The binder covers a largely hydrophobic surface on a CMP/dCMP-type deaminase domain-containing protein from a Euryarchaeota archaeon. The surface runs from the face of a helix across a loop and a strand, with positively charged side chains around its rim. All structures and binding outcomes here come from computation, not from experiment.

Target sequence: MGKIERPSLESLIMDFTMSLTRRATCKRFQVGCVITSEDMTQIYGFGYNGTAKGLSHDDCRADQQGLCGCVHAEVNALIKVRANDPRKVVFVTAQPCVTCAKAIVNSGVSKVYYRATYRSDEGLDVVRKVGIDVERV

Starting binder, 70 residues: NNERPSVMDMMILHEMVENGEIDVDSPDFTVDVLGDAFAKKVGPDSVELVDALRNNPVVRDMVLDLVQGQ

Here is the predicted structure of the unmutated complex.
Amino acid sequence: MGKIERPSLESLIMDFTMSLTRRATCKRFQVGCVITSEDMTQIYGFGYNGTAKGLSHDDCRADQQGLCGCVHAEVNALIKVRANDPRKVVFVTAQPCVTCAKAIVNSGVSKVYYRATYRSDEGLDVVRKVGIDVERV
Amino acid sequence: NNERPSVMDMMILHEMVENGEIDVDSPDFTVDVLGDAFAKKVGPDSVELVDALRNNPVVRDMVLDLVQGQ
Repeated sequence: MGKIERPSLESLIMDFTMSLTRRATCKRFQVGCVITSEDMTQIYGFGYNGTAKGLSHDDCRADQQGLCGCVHAEVNALIKVRANDPRKVVFVTAQPCVTCAKAIVNSGVSKVYYRATYRSDEGLDVVRKVGIDVERV
Repeated sequence: NNERPSVMDMMILHEMVENGEIDVDSPDFTVDVLGDAFAKKVGPDSVELVDALRNNPVVRDMVLDLVQGQ
């Protein structure tokens, strides 16, 4: 039985990231992503999955595997980052797919926190292979 | 300045919206209304974020994305 203690900073940020999923427009999977400074005190960007800005969700085919046109939370967060920090920290509510993992690898990231497992570990394997720390929180 | 909002400030703003302390859907909503509400809740430590909301479009856009949605 776990007791309630002072939550870690990474746990609080993950809880915040989870709360962002309520805004996701994808009906199948709601994912959030927050990107912070290395000491986790500043937010560089955040996002959740959804259609491209200005497009109707009526174009989303989320009811068919492989046809969802939503932009992934990680992509929505990464494209908003204006900081040139090579050691950013990523919080994502579900482990990243391979495509998003590669985007993370190319973005100057030193640590990835994830919460839910999803589909396969291939994305996490990509992140680990290049030496980025990965931790479930 | 090129400062980014603190994690804590963003979490407080998010909570204020979820608790209904700010009505982001009101036709009267403005960045100034948001800044005034944040300053009232946080007190003197709010100054950096409130200034950035008025003067830093990168921070302002990020905060508006948070409180009104992307």

The binder's N-terminal loop lies along target Q42, I43 and Y44. Its first helix covers target I13, F16 and S19, and its fourth helix joins the first over target I43 and F46. Each mutant is built on and compared with the reference, the best design so far, which at first is the starting binder.

## Mutant 1

With M to F at position 10 and G to R at position 69, the binder is predicted to be far looser than the reference. Binder M10 rests against target I43 and F46. F10 also reaches F16, but binder M62 loses its contact with F46, and Q70 loses a hydrogen bond to the target's Y48 backbone. R69, in the C-terminal loop, only grazes target R23. The rigid ring may crowd its neighbours, though an arginine beside R23 could also be unfavorable.

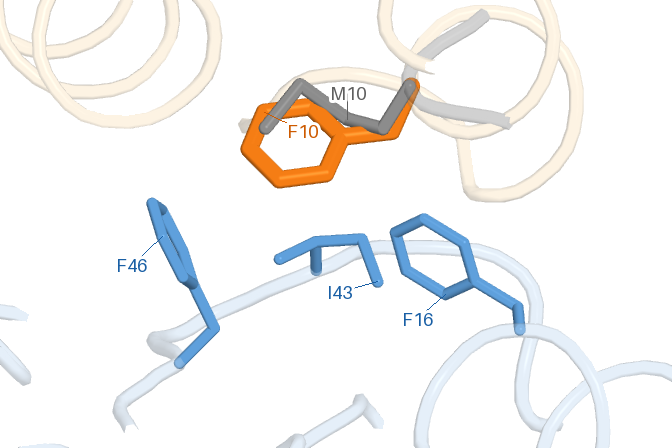
M to F at position 10 near target F16, I43 and F46, with the old side chain gray, the new one orange and target residues blue. Each close-up shows one of several predicted models, with close polar atoms joined by dashes; only those that persist from model to model count as bonds in the text.

## Mutant 2

Together, V to F at position 7, H to Q at position 14 and E to P at position 18 badly hurt predicted binding. All three sit in the first helix, where V7 nestles among target I13, T41, Q42 and I43, H14 hydrogen-bonds to S19, and E18 forms a salt bridge with R22. The mutant cannot be placed reliably on the target. An oversized ring, a lost histidine contact or a helix-breaking proline could each be responsible.

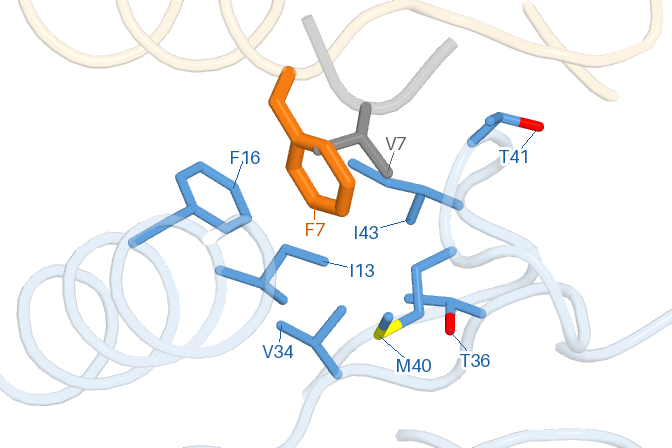
V to F at position 7, with target I13, F16, T41 and I43.

## Mutant 3

Predicted affinity after Q to M at position 70 is essentially unchanged. The binder's terminal Q70 touches target Y48 and hydrogen-bonds to its backbone. M70 gives up that side-chain bond, keeps the one made by its own backbone, and spreads across target F46, G47, Y48 and K80. The added packing may just offset the polar loss. The reference keeps Q70.

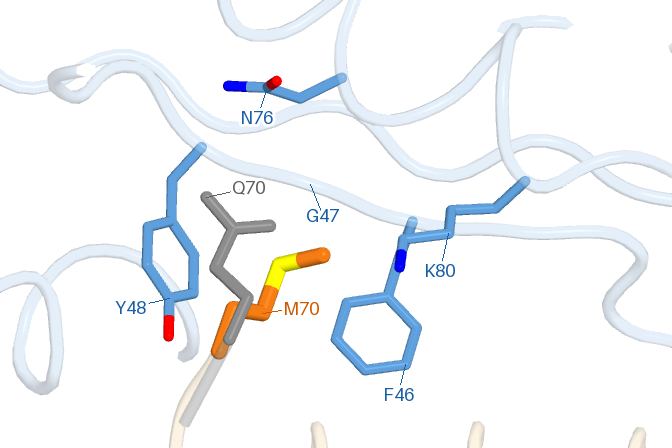
Q to M at position 70, with target F46, G47, Y48 and K80.

## Mutant 4

As long as it carries V to L at position 7, the binder is expected to underperform the reference. L7 preserves the backbone hydrogen bond to target T41 and reaches F16, while binder P5 gains contact with I43. However, side-chain packing against T41 disappears, and binder M10 comes away from F46. The pocket seems sized for valine, so even a modestly longer side chain may shift the helix.

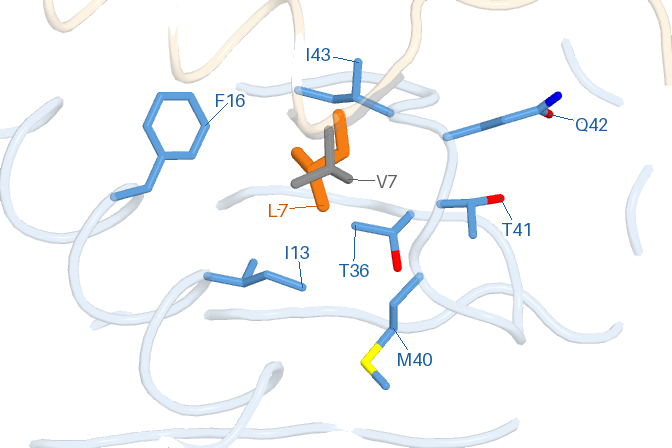
V to L at position 7, with target I13, F16, T41, Q42 and I43.

## Mutant 5

A binder with R to E at position 4, V to E at position 7 and E to Y at position 18 falls far short of the reference in the predictions. Previously, R4 lay against target Q42, Y44 and A83, V7 filled the pocket by I13 and I43, and E18 paired with R22. Now no dependable binding arrangement emerges. Burying a charge at position 7 is a plausible cause, but this mutant cannot separate the three effects.

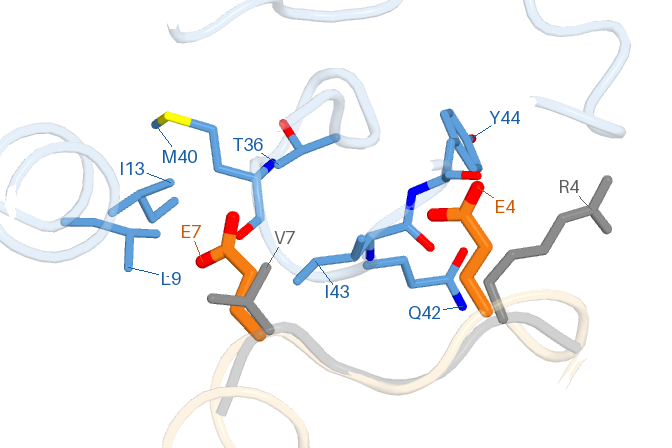
V to E at position 7 and R to E at position 4, laid onto the earlier design's pose, with target I13, Q42, I43 and Y44.

## Mutant 6

As a result of H to K at position 14 and V to Y at position 67, much of the predicted affinity is lost. Binder H14 offers a flat ring to target F16 and a hydrogen bond to S19, while V67, in the fourth helix, bonds to R23 through its backbone. The mutant's position on the target is uncertain. Lysine lacks the ring and brings positive charge near target R22, which may matter, as may the tyrosine's bulk.

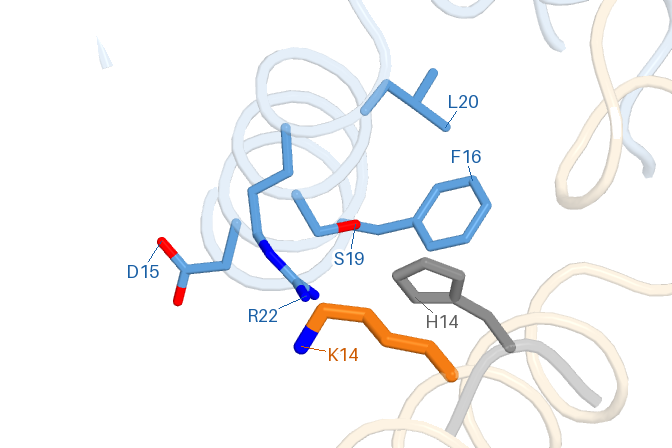
H to K at position 14, with target F16, S19, L20 and R22.

## Mutant 7

With P to I at position 5, G to A at position 35 and V to D at position 58, the binder is predicted to be looser than the reference. I5 retains the backbone hydrogen bond to target I43 and adds side-chain contact. Position 35, in the second helix, stays clear of the target, and position 58 still only brushes R82. Elsewhere, binder R4 leaves Y44, M10 leaves F46, and Q70 loses its bond to the Y48 backbone. Proline may help hold the loop in shape, although the other substitutions could contribute.

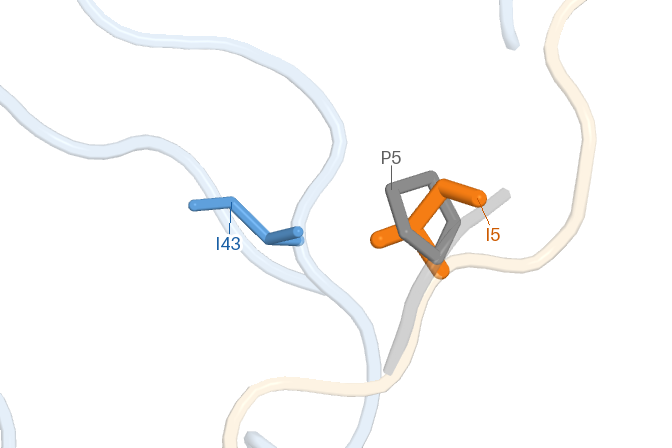
P to I at position 5, beside target I43.

## Mutant 8

On its own, V to E at position 7 severely hurts computed binding. Valine's snug fit among target I13, T41, Q42 and I43 gives way to a complex that cannot be modelled with confidence. A carboxylate probably pays heavily for shedding water in this greasy pocket. This substitution alone is enough to produce the kind of collapse seen in mutant 5.

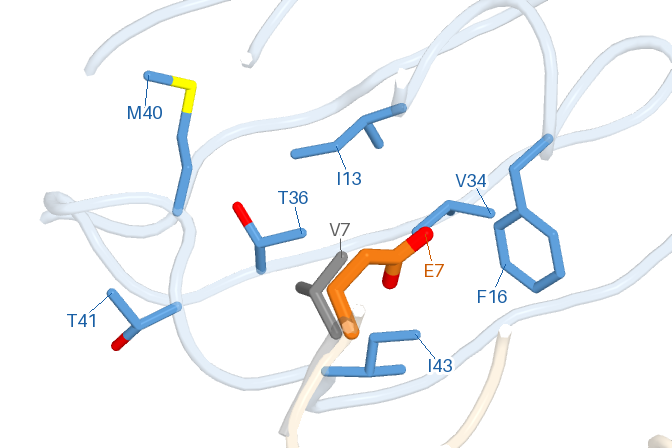
V to E at position 7, laid onto the earlier design's pose, with target I13, F16, T41 and I43.

## Mutant 9

Modelled affinity after M to A at position 11 and D to Y at position 65 is sharply reduced. In the reference, binder M11 covers target F16, and D65 rests on F46 while forming a salt bridge with K80. The mutant finds no convincing placement. Alanine removes hydrophobic surface and tyrosine removes the complementary charge, so both helices probably lose support.

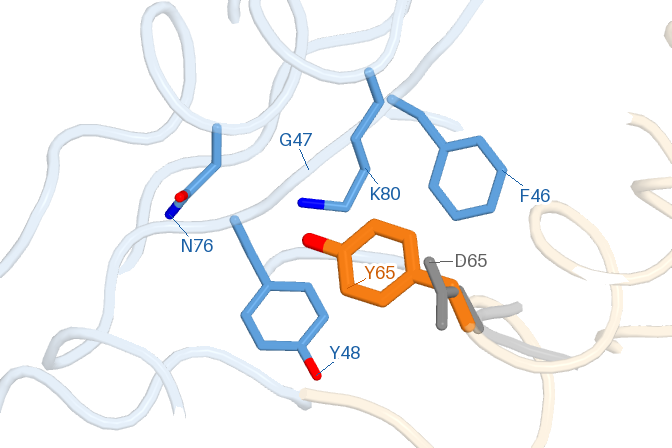
D to Y at position 65, with target F46, Y48, N76 and K80.

## Mutant 10

With V to S at position 7 and Q to M at position 68, the binder is expected to trail the reference. S7 hydrogen-bonds to the backbone of target M40, T41 and Q42 but no longer touches I13. Position 68, in the fourth helix, merely skims R23 either way. The new polar bonds apparently fail to repay the lost hydrophobic fit, though M68 is not tested separately.

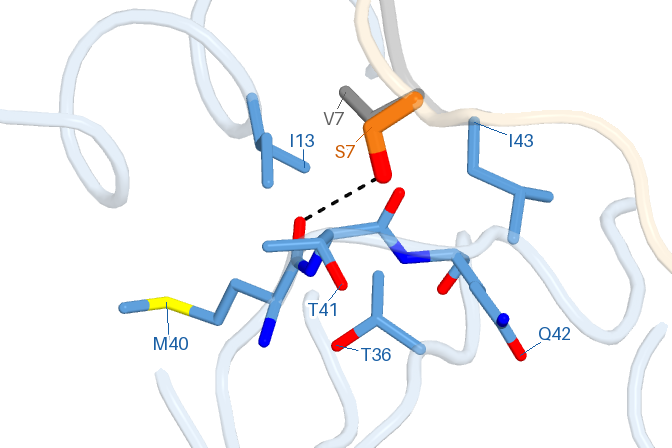
V to S at position 7, with target I13, M40, T41, Q42 and I43.

## Mutant 11

The binder with E to M at position 3 is predicted to outperform the reference. Neither side chain makes lasting contact with the target from this spot in the N-terminal loop, so the contacts do not explain the gain. This mutant becomes the reference.

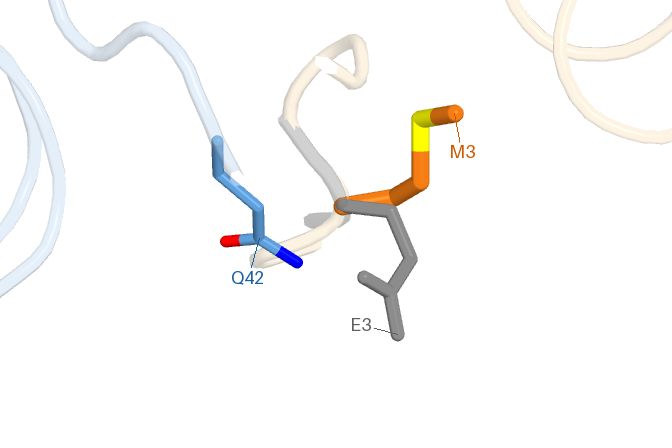
E to M at position 3, near target Q42.

## Mutant 12

Predicted affinity is lost with P to E at position 5, E to A at position 18 and M to F at position 62. E5 keeps the backbone bond to target I43. E18 is only marginally engaged in this reference, as is A18 in the mutant. F62 extends methionine's contacts with target I43, Y44 and F46 to G45 and K80, but binder R4 slips off Q42 and Y44, and M10 off F46. A looser loop or crowding by the ring could account for this.

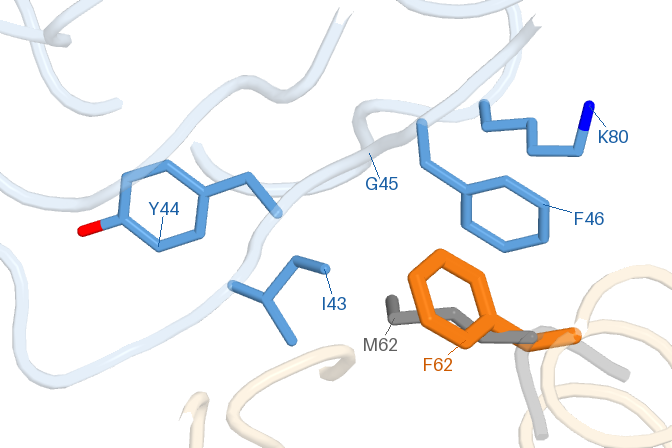
M to F at position 62, with target I43, Y44, G45, F46 and K80.

## Mutant 13

The pairing of P to F at position 5 and M to I at position 11 is expected to make the binder far looser than the reference. F5 adds packing against target I43, and I11 reaches L12 as well as F16, yet binder R4 loses Y44. That contact disappears in every mutant replacing P5, which suggests that proline positions its neighbour. Isoleucine's branching may also sit poorly in the helix.

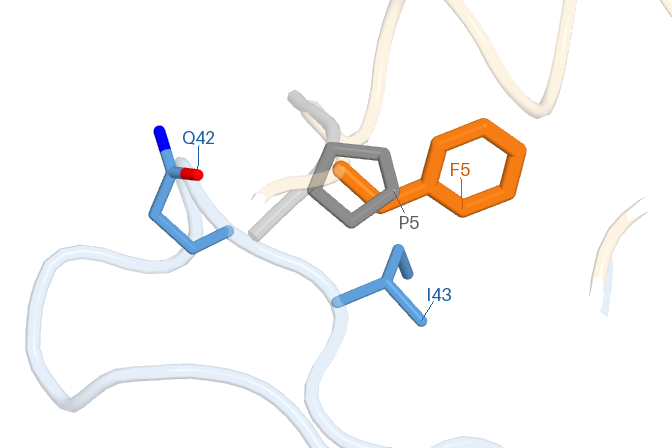
P to F at position 5, with target Q42 and I43.

## Mutant 14

Combining R to E at position 4 with M to L at position 11 hurts predicted binding. E4 holds on to target Y44 but not Q42. L11 touches F16 as methionine did, and binder Q70 loses its bond to the Y48 backbone. Glutamate's shorter chain may cover this patch less well than arginine's, though leucine could share the blame.

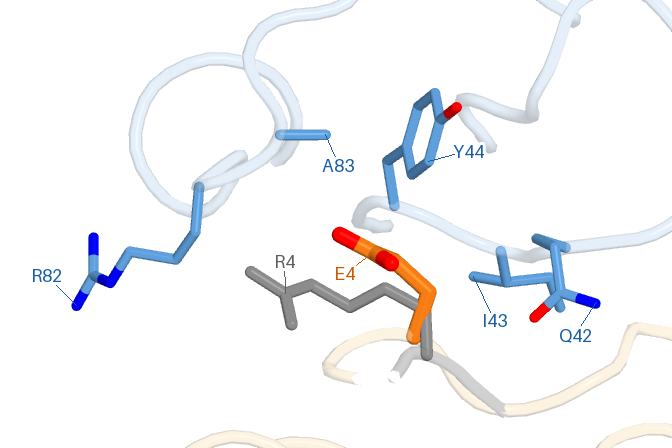
R to E at position 4, with target Q42, Y44, R82 and A83.

## Mutant 15

Predicted affinity after N to S at position 1 and R to F at position 4 is improved. Position 1 has no steady partner before or after. F4 keeps arginine's contacts with target Q42 and Y44 and extends to R82 and A83, while binder M62 gains G45. An uncharged ring plausibly suits a patch lined by tyrosine and arginine, although its effect is not isolated. Both substitutions enter the reference.

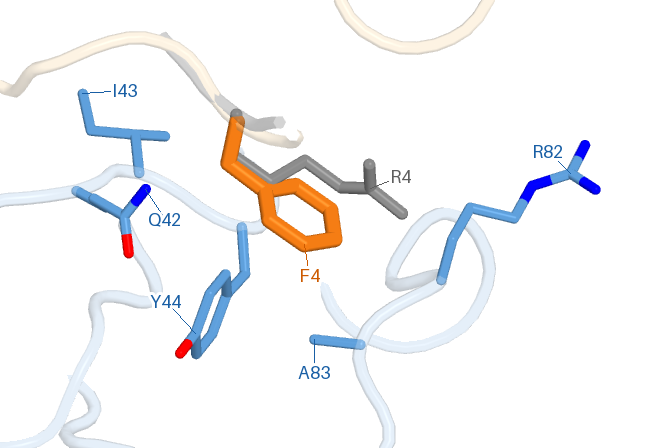
R to F at position 4, with target Q42, Y44, R82 and A83.

## Mutant 16

With N to H at position 2, M to D at position 3 and E to L at position 18, the binder is expected to outbind the reference. Position 2 still only brushes target Q42, and position 3 remains free. L18 trades the salt bridge with target R22 for packing against that side chain. Exposed salt bridges often contribute little, so the trade may be favorable, but the credit belongs to the group. All three are carried forward.

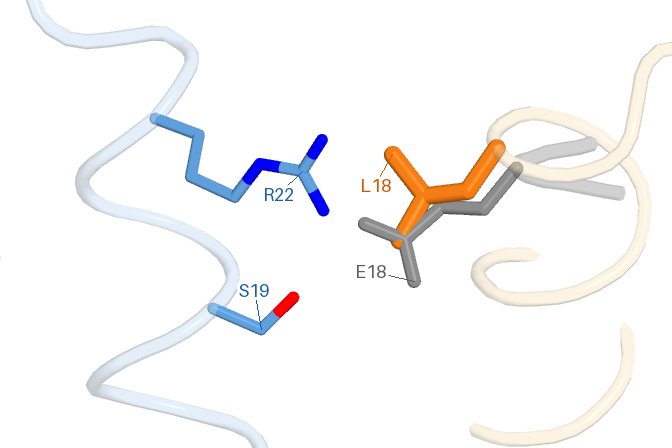
E to L at position 18, with target S19 and R22.

## Mutant 17

In the predictions, a binder with H to F at position 2, M to Y at position 10 and L to H at position 18 performs far below the reference. F2 remains peripheral, and H18 loses leucine's hold on target R22. Y10 adds F16 to its contacts with I43 and F46, while binder M62 loses I43. As in mutant 1, a ring at position 10 coincides with a lost M62 contact, suggesting crowding, though both mutants carry other substitutions.

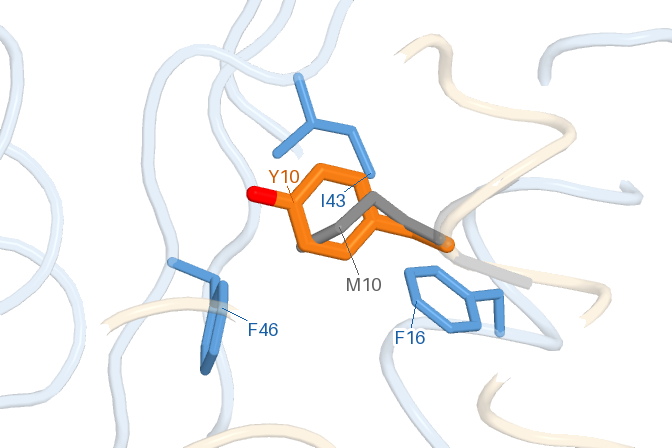
M to Y at position 10, with target F16, I43 and F46.

## What the target wants

The best design is mutant 16, predicted to bind far better than the starting binder through a confidently modelled interface. It differs from the start by carrying S1, H2, D3, F4 and L18.

Final binder: SHDFPSVMDMMILHEMVLNGEIDVDSPDFTVDVLGDAFAKKVGPDSVELVDALRNNPVVRDMVLDLVQGQ

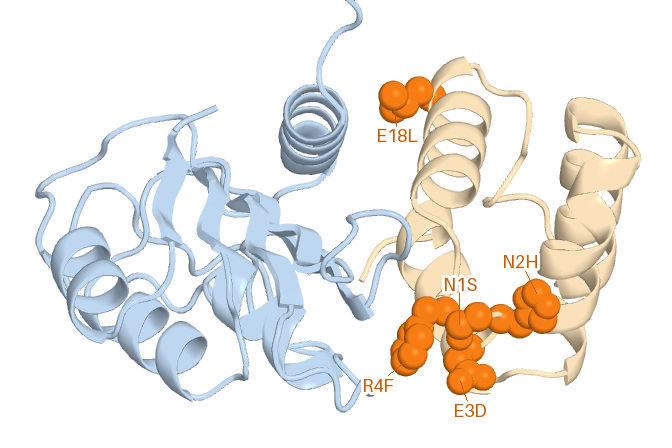
The final complex, with the target pale blue, the binder pale orange and the side chains that differ from the start as orange spheres.

The predictions favor a closely fitted hydrophobic core over target I13, F16, I43 and F46. The clearest requirement is a small nonpolar side chain, valine, at binder position 7. Flexible methionines at binder positions 10, 11 and 62 complete the core with L66, while P5 and V7 bond to the target's backbone at I43 and T41.

Around the rim, the favored design places an aromatic ring at position 4 against target Y44 and R82, histidine at 14 beside F16 and S19, leucine at 18 against R22, and aspartate at 65 opposite K80. Position 70 accepts glutamine or methionine.

The predictions argue against charge or extra bulk at position 7. More tentatively, since these were tested only in combination, they disfavor rings at positions 10 and 62 and replacing P5, M11, H14 or D65. A larger side chain often touches more of this target while its neighbours touch less, so the designs to favor are those that extend the rim without disturbing the core.